Side-chain changes in an antibody Fv against an Actinomycetes HNH endonuclease 5 domain-containing protein

Target sequence, possibly one domain of the full protein: MPKRPCLICGVLSNDSRCPAHQRRRSTMERSRRAQAVAAHRAQHGNWCPGWQRDAHAADDLTADHVTPVAAGGSESGPLQCLCRSCNSRKRDSIERG

Starting Fv: VH: EVKLLESGGGLVQPGGSLKLSCAASGFTFSDYYMNWVRQAPGKGLEWIGEINYSGGTINYTPSLKDKFIISRDNAKNTLYLQMIKVRSEDTALYYCVRRKEYFKPPDSWGQGTLVTVSA VL: QAVVTQESALTTSPGETVTLTCRSSTGAVTEFSYLNWVQEKPDHLFTGLIGGVSNRLPGVPARFSGSLIGDKAALTITGAQTEDEAIYFCALIINRLEVFGGGTKLTVL

A model of the two together, with the target as the first chain:
Amino acid sequence: MPKRPCLICGVLSNDSRCPAHQRRRSTMERSRRAQAVAAHRAQHGNWCPGWQRDAHAADDLTADHVTPVAAGGSESGPLQCLCRSCNSRKRDSIERG
Amino acid sequence: EVKLLESGGGLVQPGGSLKLSCAASGFTFSDYYMNWVRQAPGKGLEWIGEINYSGGTINYTPSLKDKFIISRDNAKNTLYLQMIKVRSEDTALYYCVRRKEYFKPPDSWGQGTLVTVSA
Amino acid sequence: QAVVTQESALTTSPGETVTLTCRSSTGAVTEFSYLNWVQEKPDHLFTGLIGGVSNRLPGVPARFSGSLIGDKAALTITGAQTEDEAIYFCALIINRLEVFGGGTKLTVL
């Protein structure tokens, strides 16, 4: 595996971020997603807006990017909350296209 | 071109009933959530309610829930608002509004139809 | 009952930058408030401008931008034009109900 400089500090590593900055990034991402789910529940309750289907009650909400990073969205871009099945439907529709 | 054309407004006495229609064209009607919004003279906007793609789920502003009935006929590309036991404060322009999905902003508005409630 | 609050009136001049705000009585406006901005011109001509926090709808001029500032939503017009004179409504979805603000009358002199 070719080593590359860390995007944050420049230290050569196996990934685009060194282990320390990868760990910091993962913690920040987990916290942001948890805050997103909490904010959604505070405003809408256990409710999924739906992905290519009607909105419905759901208690398994997850947060993901409105525009996936792999499809050109920003890592800091807006999140949306969907239930697990609707997030899976969203990922499947993007991967087939 | 997307068109939303409301009709059925007019003069109605307090306690009466009226049914408004919104004829839709230029898009696949069944792919859109539909909404009713009203504007009393000299006032701002008030959301009345929404109806999902199939017509199976309808949400209303709570104070209006038992006064209005929203329905749709996807075969006729028409949205409806049944008004029941109207009062003078129901005098307003009534707008048909579409949105692609629940979390998407409204992207087309009709011209409105005027309902006047007067004794 | 949720109340959405906007400035009642603002005045600007052509070429100036003006910012309209939108506040909720129930808490901070967030990306999950499903915020949108709508322009009303005479006679009751409604045009959607911004969906979500910052997503311009098709055909909306680039001078219109949306953001969150503190606990409020903001609509910014950078380089206002005389045709921007209108009433601007924000709307939020709070507990599955859409709630409109009172509207801001923007005058461009």
């Amino acid at each position: 595996m070719p080593k590359r400089p860390c995007l944050i500090c420049g230290v050569l590593s196996n990934d685009s971020r060194c282990p320390a900055h990868q760990r910091r990034r993962s913690t920040m991402e987990r916290s942001r997603r948890a805050q997103a789910v909490a904010a959604h529940r505070a405003q809408h309750g256990n409710w999924c807006p739906g992905w290519q289907r009607d909105a419905h009650a759901a208690d398994d909400l997850t947060a993901d990017h409105v525009t996936p990073v792999a499809a050109g969205g920003s890592e800091s871009g807006p999140l949306q909350c969907l239930c697990r099945s609707c997030n899976s439907r969203k990922r499947d529709s993007i991967e087939r296209g | 071109e997307v068109k939303l054309l409301e009709s059925g407004g007019g003069l109605v006495q307090p306690g009466g009933s009226l049914k408004l229609s919104c004829a839709a064209s230029g898009f696949t009607f069944s792919d859109y959530y539909m909404n009713w919004v009203r504007q009393a003279p000299g006032k701002g906007l008030e959301w009345i309610g929404e109806i999902n793609y199939s017509g199976g789920t309808i949400n209303y502003t709570p104070s209006l829930k038992d006064k209005f009935i929203i329905s749709r006929d996807n075969a006729k590309n028409t949205l409806y608002l049944q008004m029941i036991k109207v009062r003078s404060e129901d005098t307003a322009l009534y707008y048909c509004v579409r949105r692609k999905e629940y979390f998407k902003p409204p992207d087309s508005w009709g011209q409105g139809t005027l309902v006047t409630v007067s004794a | 009952q949720a109340v959405v609050t906007q400035e009642s009136a603002l005045t600007t001049s052509p070429g100036e930058t003006v910012t309209l705000t939108c506040r909720s009585s129930t808490g901070a406006v967030t990306e999950f408030s499903y915020l949108n901005w709508v322009q009303e011109k005479p006679d009751h001509l409604f045009t959607g401008l911004i969906g979500g926090v910052s997503n311009r709808l098709p055909g909306v001029p680039a001078r219109f931008s949306g953001s969150l500032i503190g606990d409020k939503a903001a609509l910014t017009i950078t380089g206002a034009q005389t045709e921007d004179e209108a009433i601007y409504f924000c709307a939020l979805i709070i507990n599955r109900l859409e709630v409109f603000g009172g509207g801001t009358k923007l005058t461009v002199l």

The site on the target took in helical residues from Arg32 to His44, a loop from Trp47 to Ala55, loop residues Val66, Thr67 and Pro78, and a strand from Leu79 to Cys81. Binder residues are marked HC or LC for heavy or light chain, numbered sequentially along each, and unmarked residues are the target's. All structures and binding changes here were computed, not measured. Each trial was built on the best design so far, the baseline, and compared with it. The starting Fv had no reliable modelled position on the target.

Trial 1. I'd call HC Y102Q neutral for predicted binding. It replaced an aromatic ring in CDR-H3 with a flexible polar amide. Neither version settled convincingly on the target, so there were no contacts to compare, and the baseline stayed.

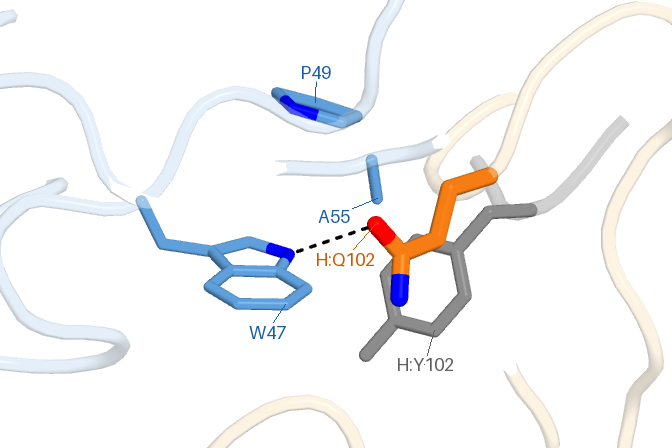
HC Y102Q near Trp47, Pro49 and Ala55, with the old side chain gray, the new one orange and target residues blue, as in all the close-ups. Dashes in these pictures mark polar contacts in a single prediction; the text follows the consensus of the predictions, so the two can differ.

Trial 2. With HC S54K, the binder was predicted to grip the target about the same. A small hydroxyl side chain in CDR-H2 became a long, positively charged one, but the placement remained uncertain and the change was dropped.

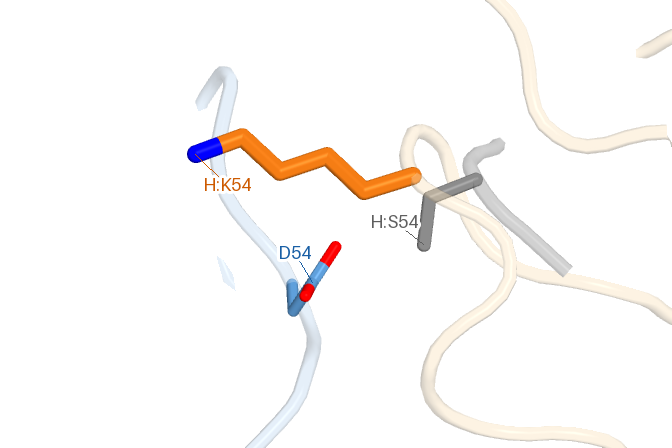
HC S54K beside the target's Asp54.

Trial 3. Upon LC E31I, the complex was expected to form about as readily. Trading a CDR-L1 carboxylate for a branched hydrocarbon still gave no dependable arrangement, so this said little about the position's preferences. LC Glu31 stayed.

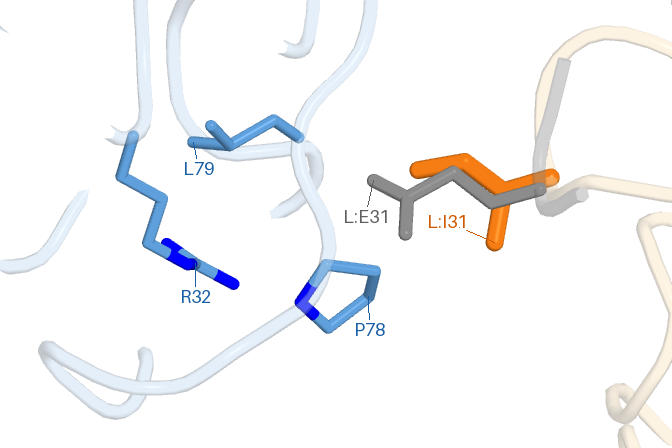
LC E31I with Arg32, Pro78 and Leu79.

Trial 4. Under the LC Y34L variant, interaction with the target was predicted to be disfavoured. Leucine kept some hydrophobic bulk at this CDR-L1 position but gave up both ring and hydroxyl. Either might have mattered, though neither model offered trustworthy contacts to check. The tyrosine was retained.

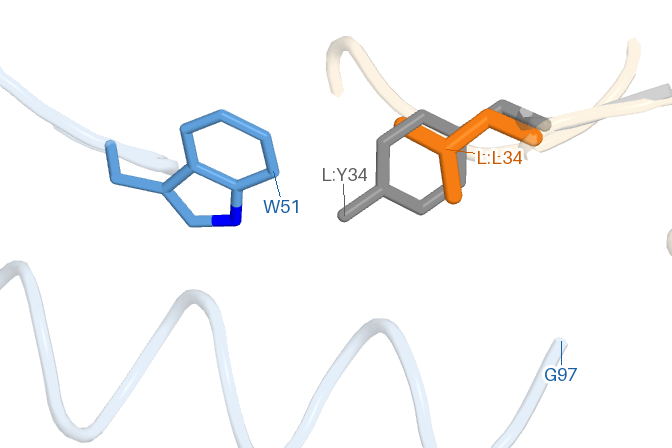
LC Y34L with Trp51 and Gly97, the old binder laid onto the new pose.

Trial 5. Introducing HC I58L and LC F32Y together kept the predicted affinity roughly where it was. Both were conservative, moving a branch point in CDR-H2 and adding a hydroxyl to a CDR-L1 ring. The docking stayed unresolved, and neither was kept.

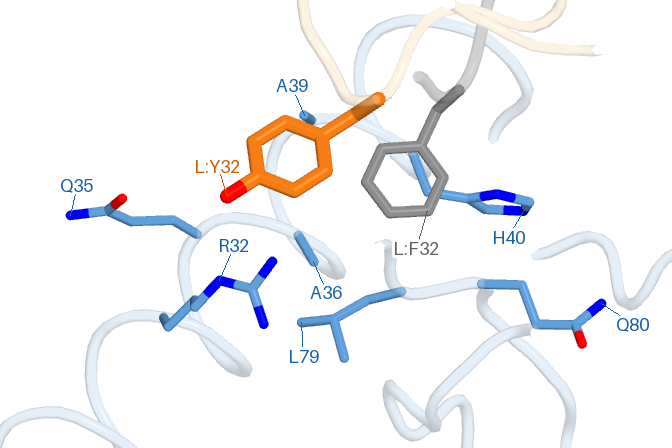
LC F32Y with Arg32, Gln35, Ala36, Ala39, His40, Leu79 and Gln80.

Trial 6. Quick pass on LC I93F with LC I94V: the pair seemed to help predicted binding. The Fv now had a credible placement, in which LC Phe93 only grazed Gln43 and His44 and LC Val94 made no lasting target contact. Such sparse contacts did not explain the gain. Perhaps CDR-L3 was reshaped, but neither change could be credited alone. Both entered the baseline.

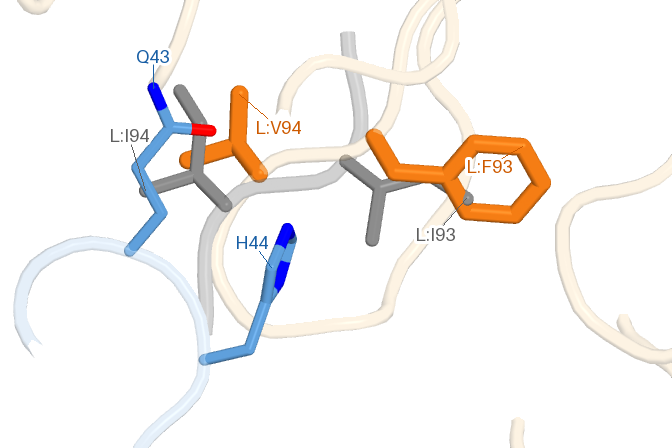
LC I93F and LC I94V near Gln43 and His44.

Trial 7. I'd call HC Y53R neutral in the binding prediction. The CDR-H2 tyrosine had rested against Arg53 and Asp54. Arginine did too, adding a salt bridge to Asp54 and a hydrogen bond to the Arg53 backbone, while LC Phe32 lost touch with Gln80. Charged groups must shed water to pair up, which may have cancelled the benefit. The baseline stood.

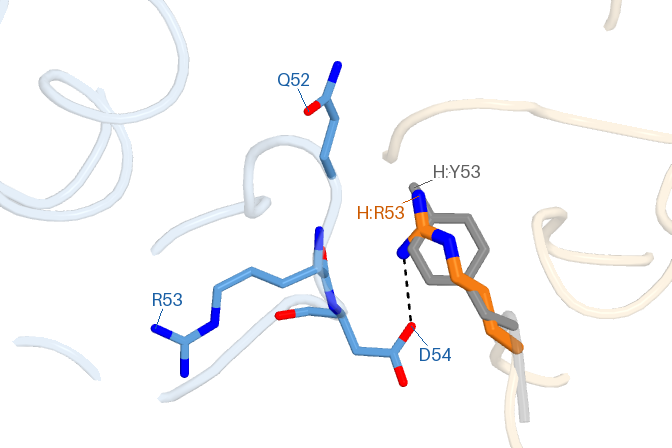
HC Y53R against Gln52, Arg53 and Asp54.

Trial 8. With LC F32Y and LC F93R, the modelled grip was about the same. LC Tyr32 kept the phenylalanine's contacts with Ala36, Ala39 and His40 but lost those with Leu79, Gln80 and Cys81. LC Arg93 brushed Gln43 and His44 as lightly as its predecessor. Nearby, LC Tyr34 gained packing on His44, while LC Arg96 lost its packing and hydrogen bonds there. The shuffle apparently evened out, and the pair was dropped.

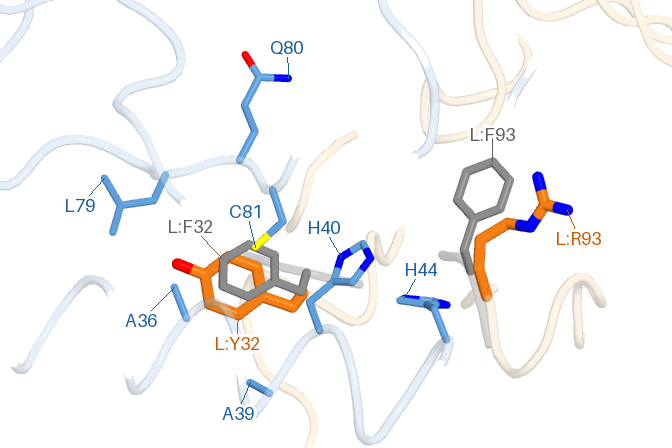
LC F32Y and LC F93R with Ala36, Ala39, His40, His44 and the Leu79 to Cys81 strand.

Trial 9. Upon HC K104L and LC F93I, the complex was predicted to form far more readily. HC Lys104 in CDR-H3 had only skimmed Trp51, whereas leucine packed against Val66. LC position 93, back to its original isoleucine, stayed marginal beside His44. HC Asp31 gained contact with Gln52, and HC Tyr33 moved its hydrogen bond from the Ala55 backbone to that of Pro49, also packing on the proline. HC Tyr53 lost its packing on Asp54, and LC Phe32 its backbone bond to His44. Replacing a charge with hydrocarbon beside a valine was a plausible source of the gain, but the changes were not separated. Both were carried forward.

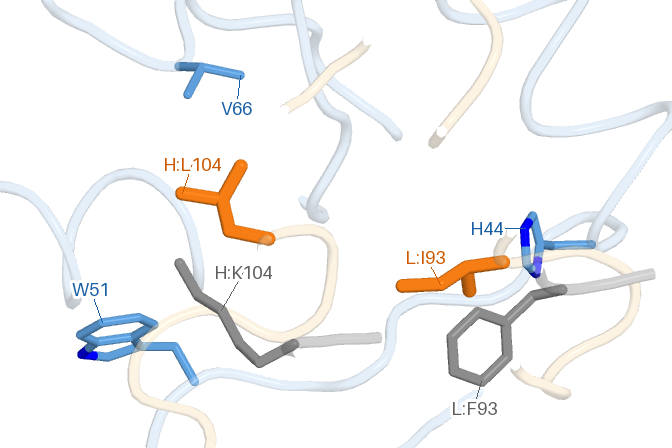
HC K104L and LC F93I with His44, Trp51 and Val66.

Trial 10. Under LC N95G, the computed interaction was essentially unaffected. This CDR-L3 residue bonded to Gln43 backbone to backbone, which glycine did just as well, so the side chain seemed dispensable. HC Phe103 lost its packing on His44 and LC Arg96 its backbone bond to that residue, at no evident cost. LC Asn95 stayed.

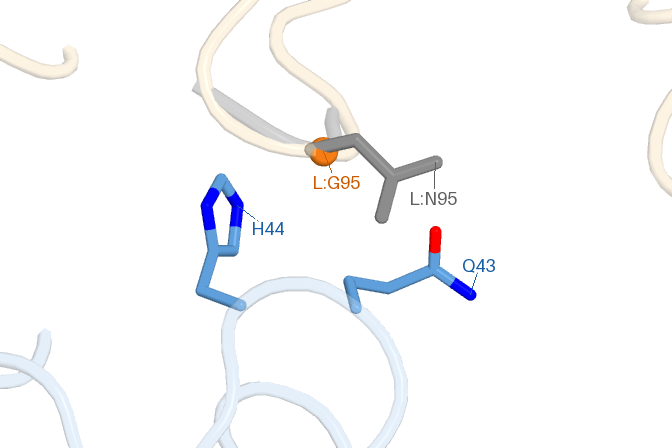
LC N95G beside Gln43 and His44.

Trial 11. Introducing LC Y34F lowered the predicted affinity sharply. The tyrosine had hydrogen-bonded to His40 and the Cys81 backbone while packing on His44 and Gln80, linking helix and strand. With only the hydroxyl removed, the Fv no longer had a reliable placement. Since leucine had also fared worse in trial 4, I inferred that hydrophobic bulk could not replace that polar tip. The change was rejected.

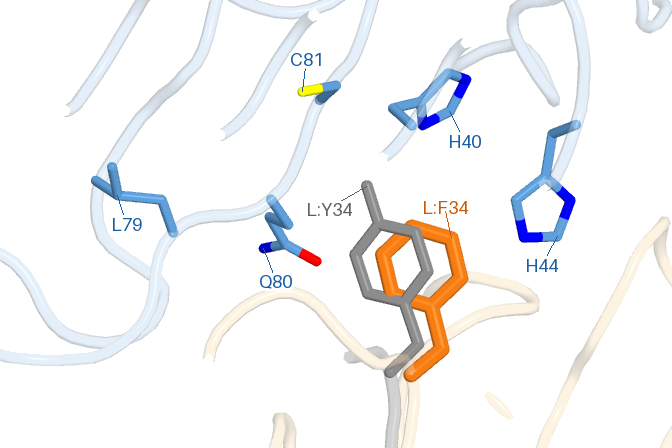
LC Y34F with His40, His44, Leu79, Gln80 and Cys81, the variant laid onto the earlier design's pose.

Trial 12. Quick pass on HC Y102R: it seemed to hurt modelled binding. Tyrosine had lain against Trp47 and Pro49, and arginine kept only the proline. HC Phe103 picked up Trp47 but let go of His44. A flat ring probably suited the tryptophan and proline better than a flexible, charged chain did. Glutamine had been neutral in trial 1, but that was before any interface had settled. The baseline held.

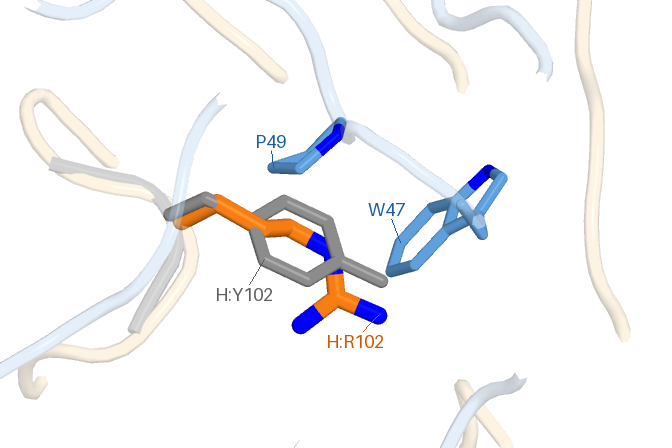
HC Y102R against Trp47 and Pro49.

Trial 13. I'd call HC F103Y a heavy loser for predicted binding. The CDR-H3 phenylalanine had nestled among His40, His44 and Pro49. Tyrosine sat against Val66 and Gln80 instead, hydrogen-bonding to the latter. The target's loop also lost contacts: Gln52 with HC Asp31, Pro49 with HC Tyr33, and the Gly50 backbone with HC Tyr53. The original niche may have had no room or partner for a hydroxyl. HC Phe103 was kept.

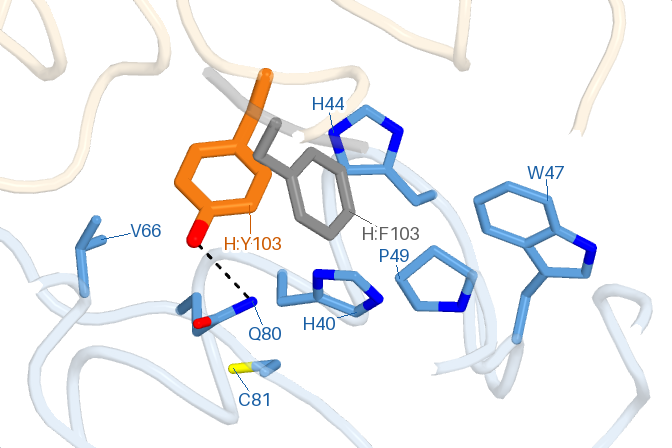
HC F103Y with His40, His44, Trp47, Pro49, Val66, Gln80 and Cys81.

Trial 14. With HC D31S, the binder was expected to hold the target about as well. Serine touched Gln52 as aspartate had, suggesting that this CDR-H1 contact needed no charge. HC Phe103 again lost His44 without a penalty, so that contact alone was unlikely to explain trials 12 and 13. The baseline was unchanged.

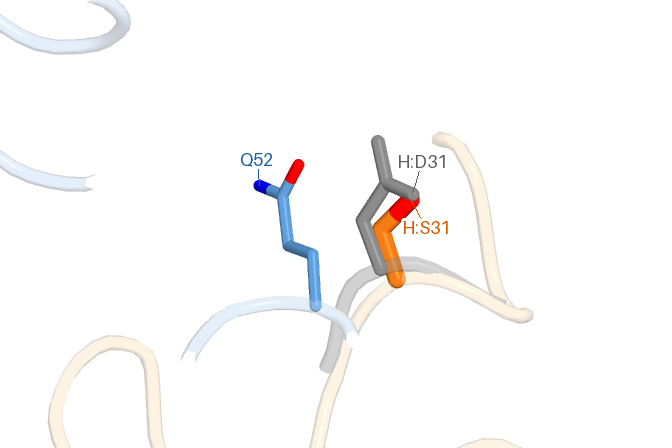
HC D31S beside Gln52.

Trial 15. Upon LC F32S and LC Y34F, the modelled complex formed far less readily, and the Fv shifted. LC Phe32 had covered Arg32, Gln35, Ala36 and Ala39, whereas serine sat further along the helix, touching Gln43 and bonding with the His40 backbone and His44. LC Phe34 packed on His44 and Pro49 without the tyrosine's hydrogen bonds. New heavy-chain bonds to Asp54 and the Gln52 backbone came as HC Asp31 left Gln52 and HC Tyr33 left Pro49. LC Y34F had been very costly alone, so the serine's share was unclear. Neither was kept.

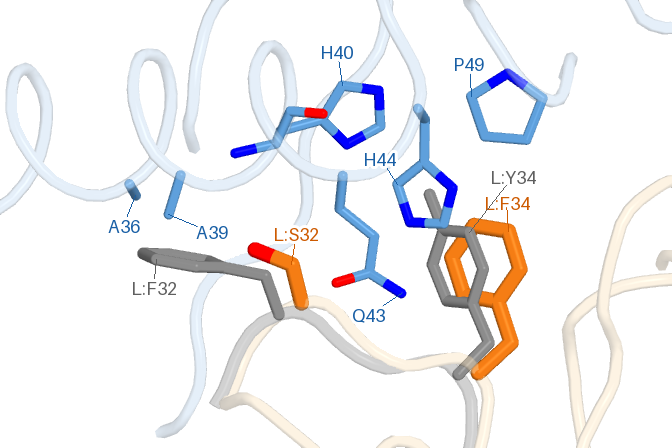
LC F32S and LC Y34F with Ala36, Ala39, His40, Gln43, His44 and Pro49, the old binder laid onto the new pose.

Trial 16. Under the HC D31S plus HC F103Y variant, the predicted interaction was disfavoured. HC Ser31 only brushed Gln52, and HC Tyr103 again abandoned His40, His44 and Pro49 for Gln80. LC Tyr34 lost Gln80 and the Cys81 backbone, and HC Tyr33 its packing on Pro49, though HC Ser54 gained a backbone bond to Asp54. The single changes pointed to HC F103Y as the likely cause, but the contacts did not explain why the drop was milder than in trial 13. The pair was discarded.

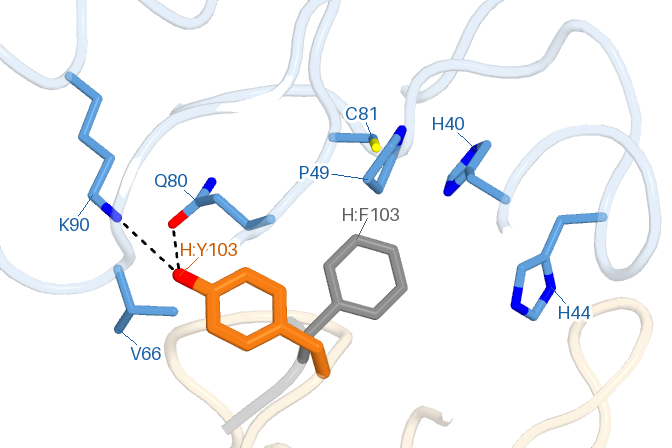
HC F103Y with His40, His44, Pro49, Val66, Gln80, Cys81 and Lys90.

Trial 17. Introducing LC G52Y raised the predicted affinity. Glycine in CDR-L2 had scarcely reached Pro78, while tyrosine packed against Val66, Pro78 and Gln80 and hydrogen-bonded to Gln80. It apparently filled unused space with a ring for the nonpolar residues and a hydroxyl for the amide. Across the interface, HC Tyr33 switched from Pro49 back to the Ala55 backbone, HC Tyr53 gained contacts with Asp54 and the Arg53 backbone, and HC Asp31 left Gln52. This became the baseline.

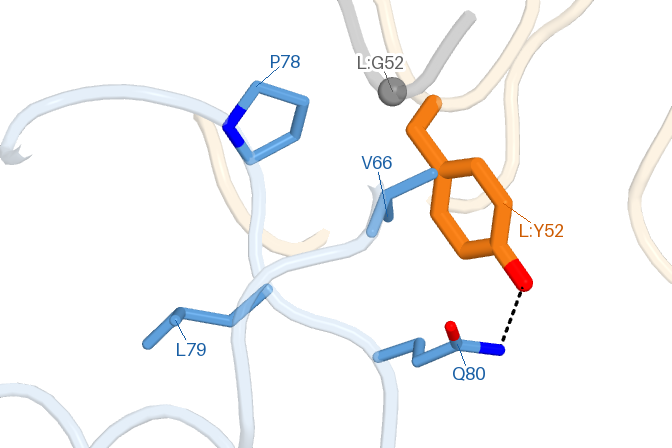
LC G52Y against Val66, Pro78, Leu79 and Gln80.

Trial 18. Quick pass on HC S54G: it seemed neutral for computed binding. Serine had made only glancing contact with Asp54 and glycine made no persistent contact, so there was probably little to lose. LC Arg96 exchanged packing on His44 for a bond to its backbone. The baseline stayed.

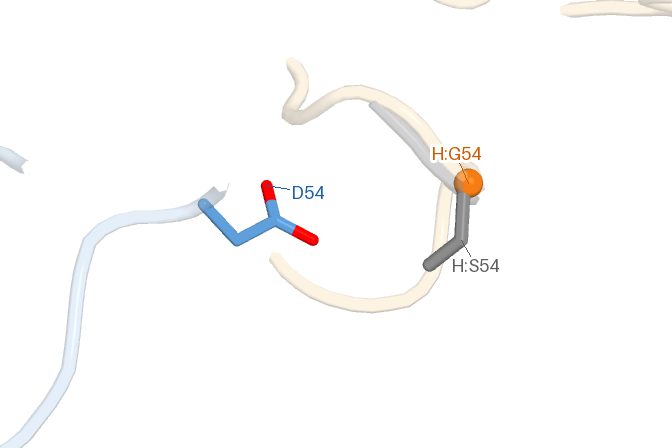
HC S54G near the target's Asp54.

The best design overall came from trial 17 and differed from the start by HC K104L, LC G52Y and LC I94V. It was predicted to bind far better, with a confidently modelled interface.

Final Fv: VH: EVKLLESGGGLVQPGGSLKLSCAASGFTFSDYYMNWVRQAPGKGLEWIGEINYSGGTINYTPSLKDKFIISRDNAKNTLYLQMIKVRSEDTALYYCVRRKEYFLPPDSWGQGTLVTVSA VL: QAVVTQESALTTSPGETVTLTCRSSTGAVTEFSYLNWVQEKPDHLFTGLIGYVSNRLPGVPARFSGSLIGDKAALTITGAQTEDEAIYFCALIVNRLEVFGGGTKLTVL

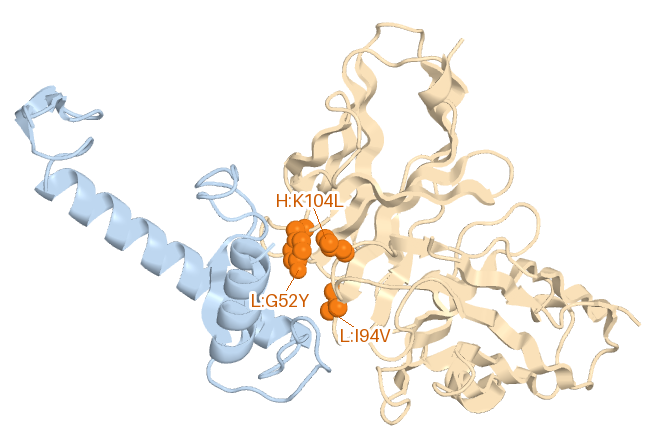
The whole final complex, target pale blue and binder pale orange, with side chains that differ from the start as orange spheres.

For this target, the predictions favoured aromatic side chains at the heart of the interface, with hydroxyls in the right places. LC position 34 wanted tyrosine, which in the final model bonded to His40 and packed on His40 and His44. HC position 103 wanted phenylalanine, among His40, His44, Trp47 and Pro49, and HC position 102 did better with tyrosine than arginine against Trp47 and Pro49. LC position 52 preferred tyrosine to glycine over Val66, Pro78 and Gln80. Leucine looked suitable at HC position 104, although it arrived with another change and was not among the final model's main contacts.

Around that core, LC Phe32 covered the helix, LC Glu31 formed a salt bridge with Arg32, and CDR-L3 held Gln43 and His44 largely through its backbone. HC Tyr33, HC Asn52 and HC Tyr53 met the loop from Arg53 to Ala55. Side chains mattered less at HC positions 31 and 54 and LC position 95, and an added salt bridge to Asp54 brought no predicted gain. The models argued against removing the hydroxyl at LC position 34, adding one at HC position 103, or putting arginine at HC position 102.